Student: The target is a DUF2513 domain-containing protein from Lachnospiraceae: MKLNLDTIRTLLLYLEENLTVSEDGFDEIDYTQISEDTNIAIPETINTLKVLDEAGFIQTIGNYGDNSIDELSVFRITYDGYQFIDSIRPMPRWKKILKVIAIVGSSSLNVVSPIASQLLSSEISEAIGRLSKNN
The starting minibinder is: VIEEELRRLVYLVRNSPPREAFEYFREAAGYYRYARALYRASGSEAAERLYKRVRRIFFQAANAAYRQDPELFREFKRHL

Predicted starting complex, target first:
């Protein structure tokens, strides 16, 4: 199944908003609840969560038995996950990321992070320049 | 009973050296899988409530195990 970068962003933002902390620890969210709440098909939800786990942005516990119990529960967003979410959250930056991805012809998550970092660096330089100009 | 054993295992995961903590986490996974199997076999409301309570405690153990050694946890869970 081909990776959909908009699904990556949608699921991460969903998890940030909905993965809560209780007095007993973190509350987990199962893939079926994620699929239902985001309106993303079950197969795409599963594949995207696996990719995010492999990338080290979230932690999951799952059972991958043949078409048996498809347990896949998210129980944590990692430090790297929070940083990645912050880098892709602004829609204007996300649209620029997708434009660059279209030119490069890659949907790999490994390409997204460097692009987001470069765009963020440019935005920071502009912001610093504006502050210096107003002083 | 299962819940009390799981809470004991959560404590042990939190307070043991990583190698031992992961073995306690593996034991907790056994209880979780058992409760899930019982729920799936019966479908009763009682089994569902037990499964949900056990699941919550199990994921406390998972978070504790992750905090012990995040890199080792990632490798360990592949064989869980």
């Amino acid at each position: 199944m081909k990776l959909n970068l908009d699904t990556i962003r949608t699921l991460l933002l969903y998890l940030e908003e909905n993965l809560t902390v209780s007095e007993d620890g973190f509350d987990e969210i199962d893939y079926t609840q994620i699929s239902e709440d985001t309106n993303i098909a079950i197969p795409e939800t599963i594949n995207t969560l696996k990719v995010l786990d492999e990338a080290g942005f979230i932690q999951t516990i799952g059972n991958y038995g043949d078409n048996s119990i498809d347990e896949l529960s998210v129980f944590r967003i990692t430090y790297d996950g929070y940083q990645f979410i912050d880098s892709i959250r602004p829609m204007p930056r996300w649209k620029k990321i997708l434009k660059v991805i279209a030119i490069v012809g890659s949907s790999s998550l490994n390409v997204v992070s460097p692009i987001a970092s470069q765009l963020l660096s440019s935005e920071i330089s502009e912001a610093i320049g504006r502050l210096s100009k107003n002083n | 009973v299962i819940e009390e054993e799981l809470r004991r295992l959560v404590y042990l995961v939190r307070n043991s050296p990583p190698r031992e903590a992961f073995e306690y986490f593996r034991e907790a996974a056994g209880y979780y899988r058992y409760a899930r199997a019982l729920y799936r076999a019966s479908g009763s409301e009682a089994a569902e409530r037990l499964y949900k309570r056990v699941r919550r405690i199990f994921f406390q153990a998972a978070n504790a195990a992750y905090r012990q050694d995040p890199e080792l946890f990632r490798e360990f869970k592949r064989h869980l």

Tutor: All structures and binding effects here are model predictions, so experiments might show something different.

Student: How does F59H/F73L do?

Tutor: It ranks far worse than the start. Both phenylalanines touch the target's F75: F59, on binder helix 3, also meets E28, I61 and S73, while F73, on helix 4, reaches Q59. The candidate has no reliable placement, perhaps because polar histidine and smaller leucine cover this largely hydrophobic patch poorly.

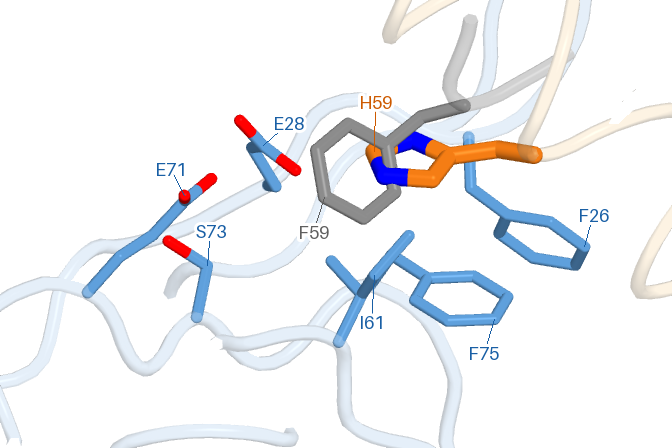
F59H is shown near target E28, I61, S73 and F75, with the old side chain gray, the new one orange and target residues blue. The close-ups each come from a single predicted structure, whose polar contacts are dashed; some don't hold up in repeat predictions, and the text doesn't count them.

Student: What about R55K/R67E?

Tutor: The ranking is essentially unchanged, so the start remains the incumbent. On helix 3, E67 replaces a like-charge encounter with the target's R76 with a salt bridge. K55 still touches target E28 but loses arginine's salt bridge to it. Gain and loss may cancel.

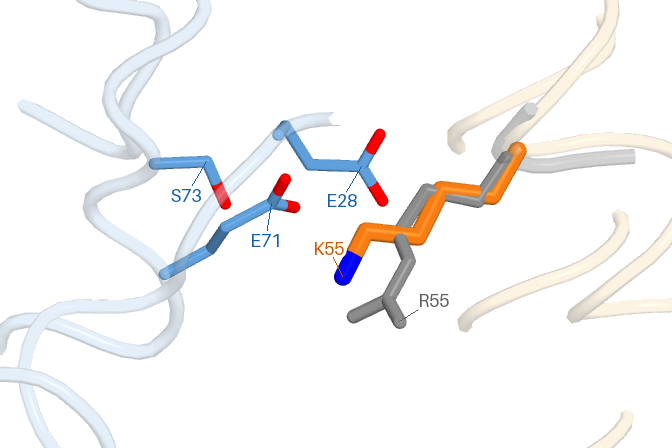
R55K is shown near target E28, E71 and S73.

Student: And F59Y/R67M?

Tutor: That ranks worse, and its binding position is uncertain. Methionine removes the positive charge beside the target's R76, which seems benign, so I suspect the tyrosine. Its hydroxyl may fit poorly against target I61 and F75.

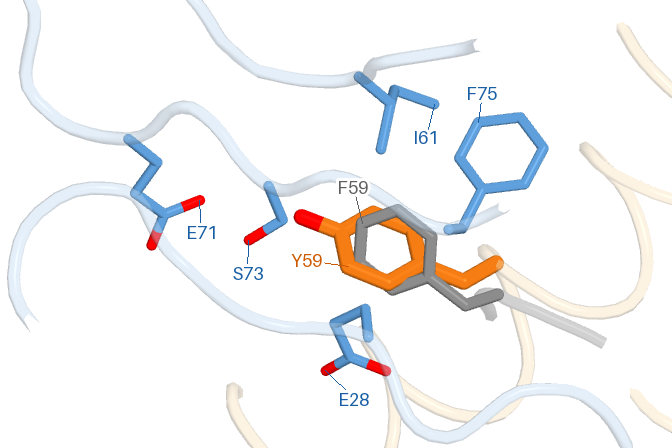
F59Y is shown near target E28, I61, S73 and F75.

Student: What does Q60K/K77V do?

Tutor: The pair is predicted to be harmful. In the incumbent, Q60 on helix 3 rests against target D24. K77 on helix 4 forms a salt bridge with target D53 and hydrogen bonds with Q59 and the T60 backbone. Valine's side chain can do none of that, though without a trustworthy complex I can't clear K60.

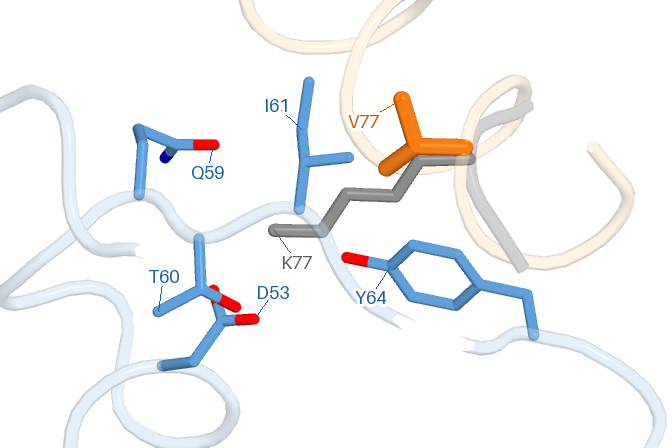
K77V is shown near target D53, Q59 and T60.

Student: How about F58I/K77N?

Tutor: It is predicted to bind far worse, with no settled position on the target. Isoleucine removes the helix 3 ring that lies against target I61. Asparagine is polar, but probably too short for lysine's bonds, and it has no charge for target D53.

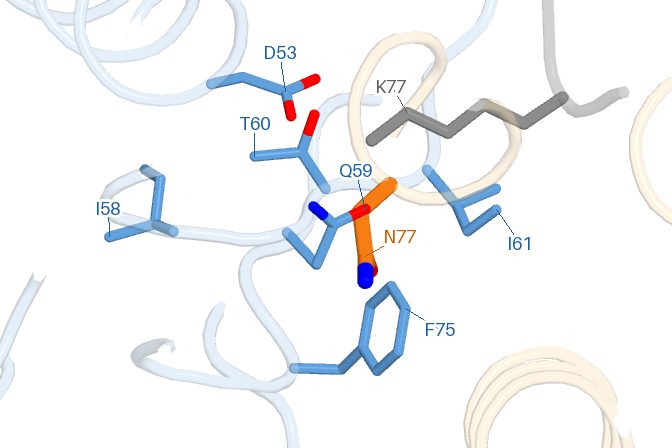
K77N is laid onto the incumbent's pose near target D53, Q59 and T60.

Student: And F58I/A62L?

Tutor: This also ranks far worse and cannot be placed reliably. Besides losing the ring at 58, it enlarges A62, the helix 3 residue directly against the target's F75. Leucine may be too bulky there, although F58I could explain the drop too.

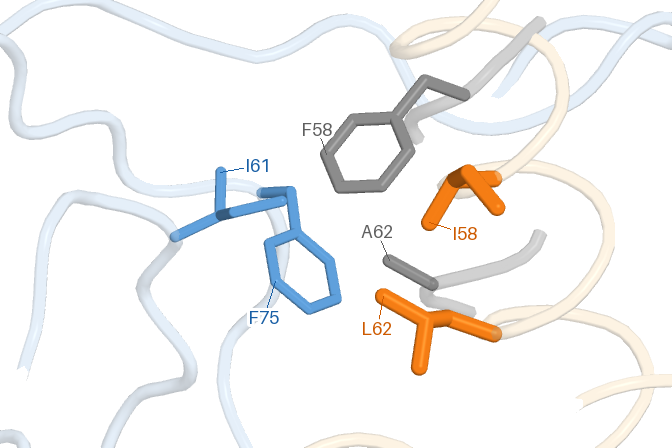
A62L and F58I are shown near target I61 and F75.

Student: What happens with R36T/N63F?

Tutor: Predicted binding is much worse, and the arrangement becomes uncertain. R36, on helix 2, forms a salt bridge with target E71 in the incumbent, while the binder's N63, on helix 3, touches F75 and hydrogen bonds to R76. Threonine lacks the charge, and phenylalanine swaps a hydrogen-bonding group for bulk.

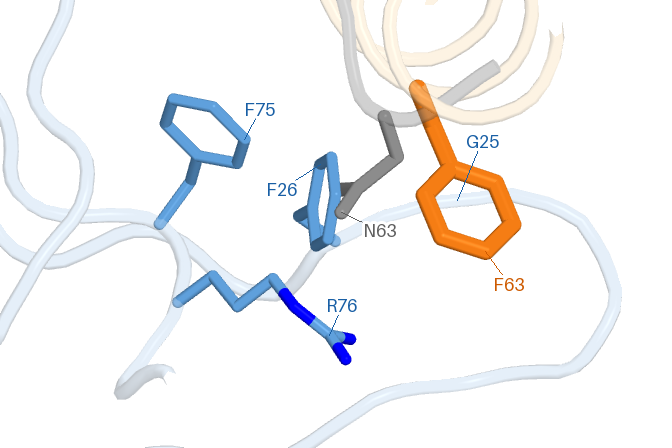
N63F is shown near target F26, F75 and R76.

Student: What about R40M/A62V?

Tutor: It ranks far below the incumbent, without a dependable docking position. R40, on helix 2, has no lasting target contact to lose, which points toward valine. Its branched side chain may crowd the target's F75, and it favors helices less than alanine does.

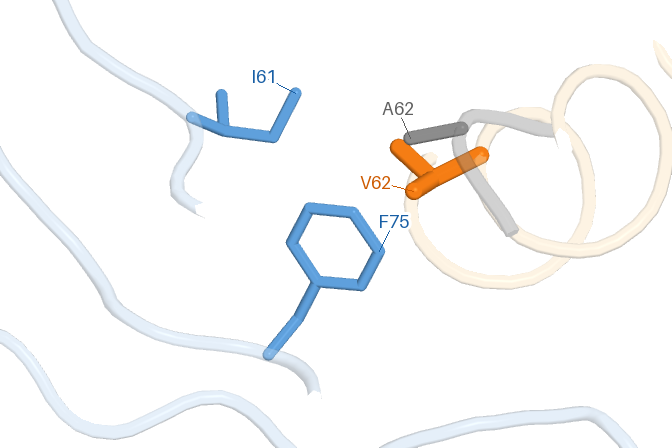
A62V is shown near target I61 and F75.

Student: And R36N/A62V?

Tutor: Again the candidate ranks far worse, with its placement unresolved. Asparagine gives up the charge that pairs with target E71. Still, every enlargement of A62 so far accompanies a large drop, which suggests little room against target F75.

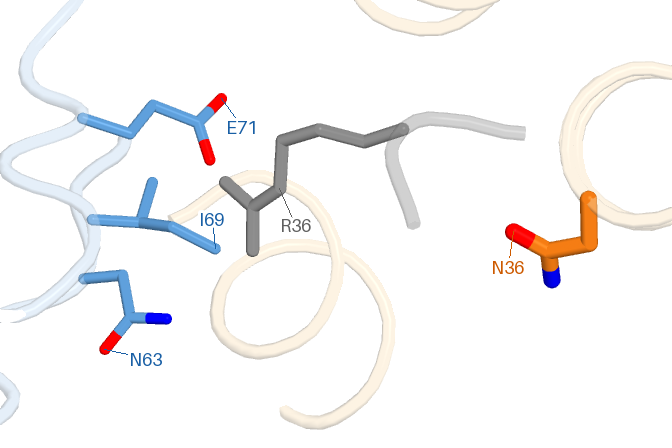
R36N is laid onto the incumbent's pose near target N63, I69 and E71.

Student: How does R36T/Y66Q fare?

Tutor: It is predicted to be very harmful, leaving no credible complex. Y66, on helix 3, lays its ring against the target's Q59 and R76, and glutamine offers no such flat surface. The salt bridge from R36 goes too, so the blame can't be assigned.

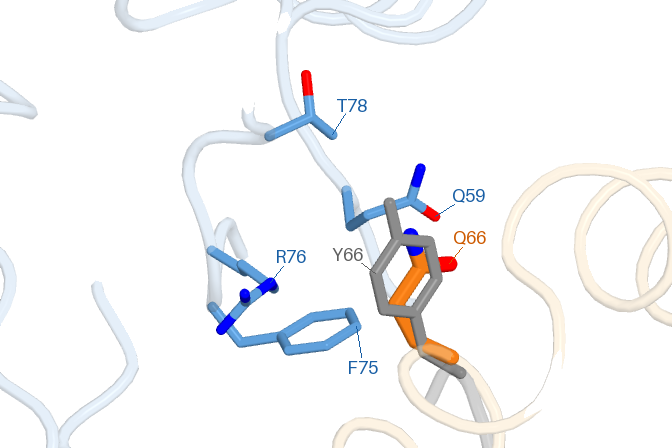
Y66Q is shown near target Q59, F75 and R76.

Student: What about R36L/Q60H?

Tutor: That ranks better and becomes the incumbent. Where Q60 only rests on target D24, H60 touches D24 and G25 and hydrogen bonds to D27 and the D24 backbone. A compact polar ring plausibly suits this acidic loop. L36 only grazes target E71, so the old salt bridge is dispensable here, and leucine may support the helix better than threonine or asparagine. Neither mutation is tested alone.

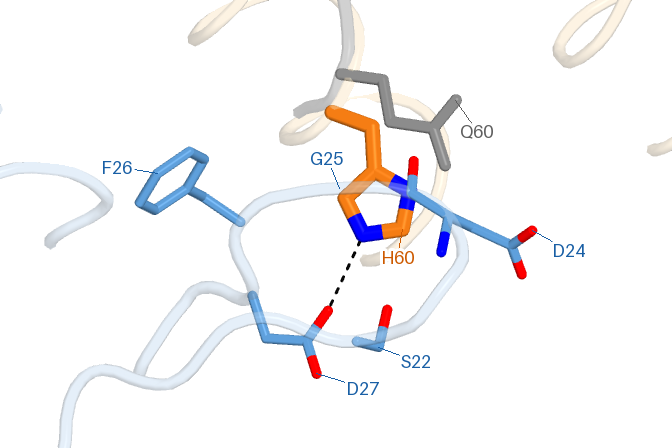
Q60H is shown near target D24, G25 and D27.

Student: What does F59Y/K77L do to that design?

Tutor: It ranks far worse, and no clear binding position emerges. Tyrosine again adds a hydroxyl near the target's I61 and F75, while leucine cannot replace lysine's bonds to D53, Q59 and T60. Both positions also change in earlier losing candidates, so either could be responsible.

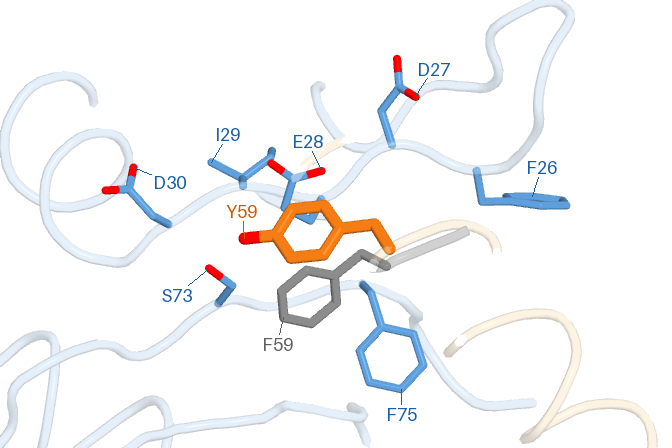
F59Y is laid onto the incumbent's pose near target E28, S73 and F75.

Student: And R67E/L72K?

Tutor: It is predicted to bind better, and both mutations carry forward. E67 again turns repulsion from the target's R76 into a salt bridge, this time with R55 intact, although H60 loses its bond to the target's D24 backbone. Position 72, on helix 4, has no persistent target contact before or after. The charge reversal is the likelier cause, but it isn't isolated.

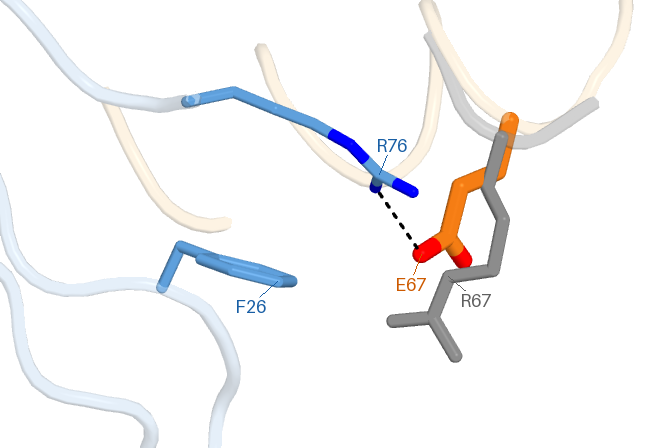
R67E is shown near target F26 and R76.

Student: How about R55F/Y66H?

Tutor: The candidate ranks much worse, with its orientation in doubt. In the incumbent, R55 forms salt bridges with the target's E28 and D30, which phenylalanine cannot do. Histidine also shrinks the ring that covers target Q59 and R76.

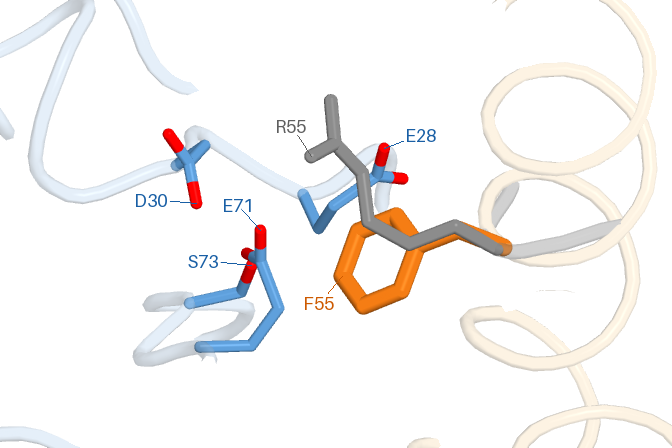
R55F is laid onto the incumbent's pose near target E28, D30 and E71.

Student: What about R55P/R74L?

Tutor: It is predicted to bind far worse. P55 hardly reaches target E28 and loses the salt bridges to E28 and D30, and proline may also distort helix 3. On helix 4, R74 has a salt bridge and a backbone hydrogen bond to target D53 in the incumbent, whereas L74 merely brushes Q59.

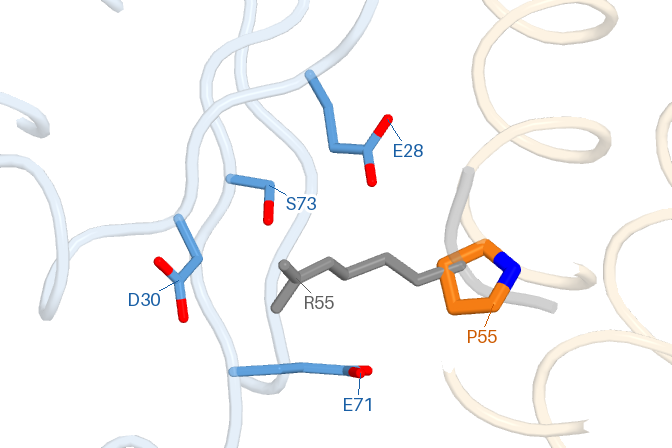
R55P is shown near target E28, D30 and E71.

Student: And R33K/R74I?

Tutor: This ranks better and takes over as incumbent. K33, on helix 2, loses a faint contact with the target's N63. I74 gives up the bonds to target D53 and just skims Q59, which suggests that R55P drives the previous drop. Elsewhere, H60 regains its bond to the target's D24 backbone and touches F26. The mutated residues' own contacts don't explain the gain.

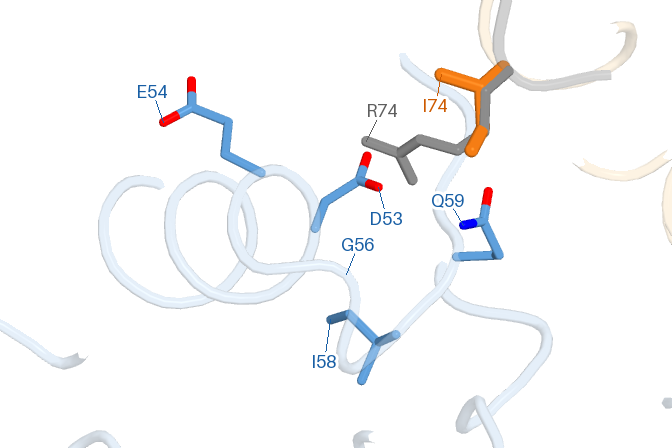
R74I is shown near target D53, E54 and Q59.

Student: Which design is best overall?

Tutor: The one carrying R33K/R36L/Q60H/R67E/L72K/R74I, which ranks far better than the start and has a confidently predicted interface: VIEEELRRLVYLVRNSPPREAFEYFREAAGYYKYALALYRASGSEAAERLYKRVRRIFFHAANAAYEQDPEKFIEFKRHL

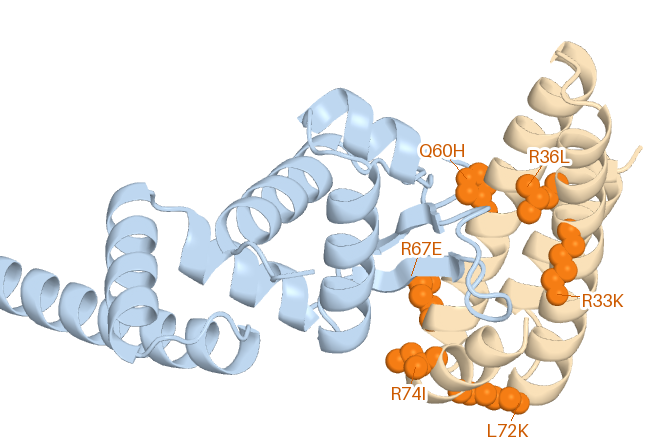
The final complex is shown with the target pale blue, the binder pale orange and side chains that differ from the start as orange spheres.

Student: So what does this target want from a binder?

Tutor: The predictions favor hydrophobic cover for the target's I61 and F75, supplied by binder F58, F59 and F73, with a small alanine at 62. Beside these, binder N63 hydrogen bonds to target R76, and Y66 lays a broad ring across Q59, F75 and R76.

Around that center, they favor complementary charges and hydrogen bonds. Binder R55 and R56 meet the target's acidic D27, E28, D30 and E71, while H60 engages the loop from D24 to D27. E67 pairs with target R76, and K77 reaches target D53, Q59 and T60. The arginines at binder 36 and 74 can give way to leucine and isoleucine.

Because the mutations come in pairs, the cautions are inferences. The predictions argue against polar groups at 59, bulk at 62 or 63, smaller side chains at 58, 66 or 73, proline in helix 3, and removing the positive charge at 55 or 77.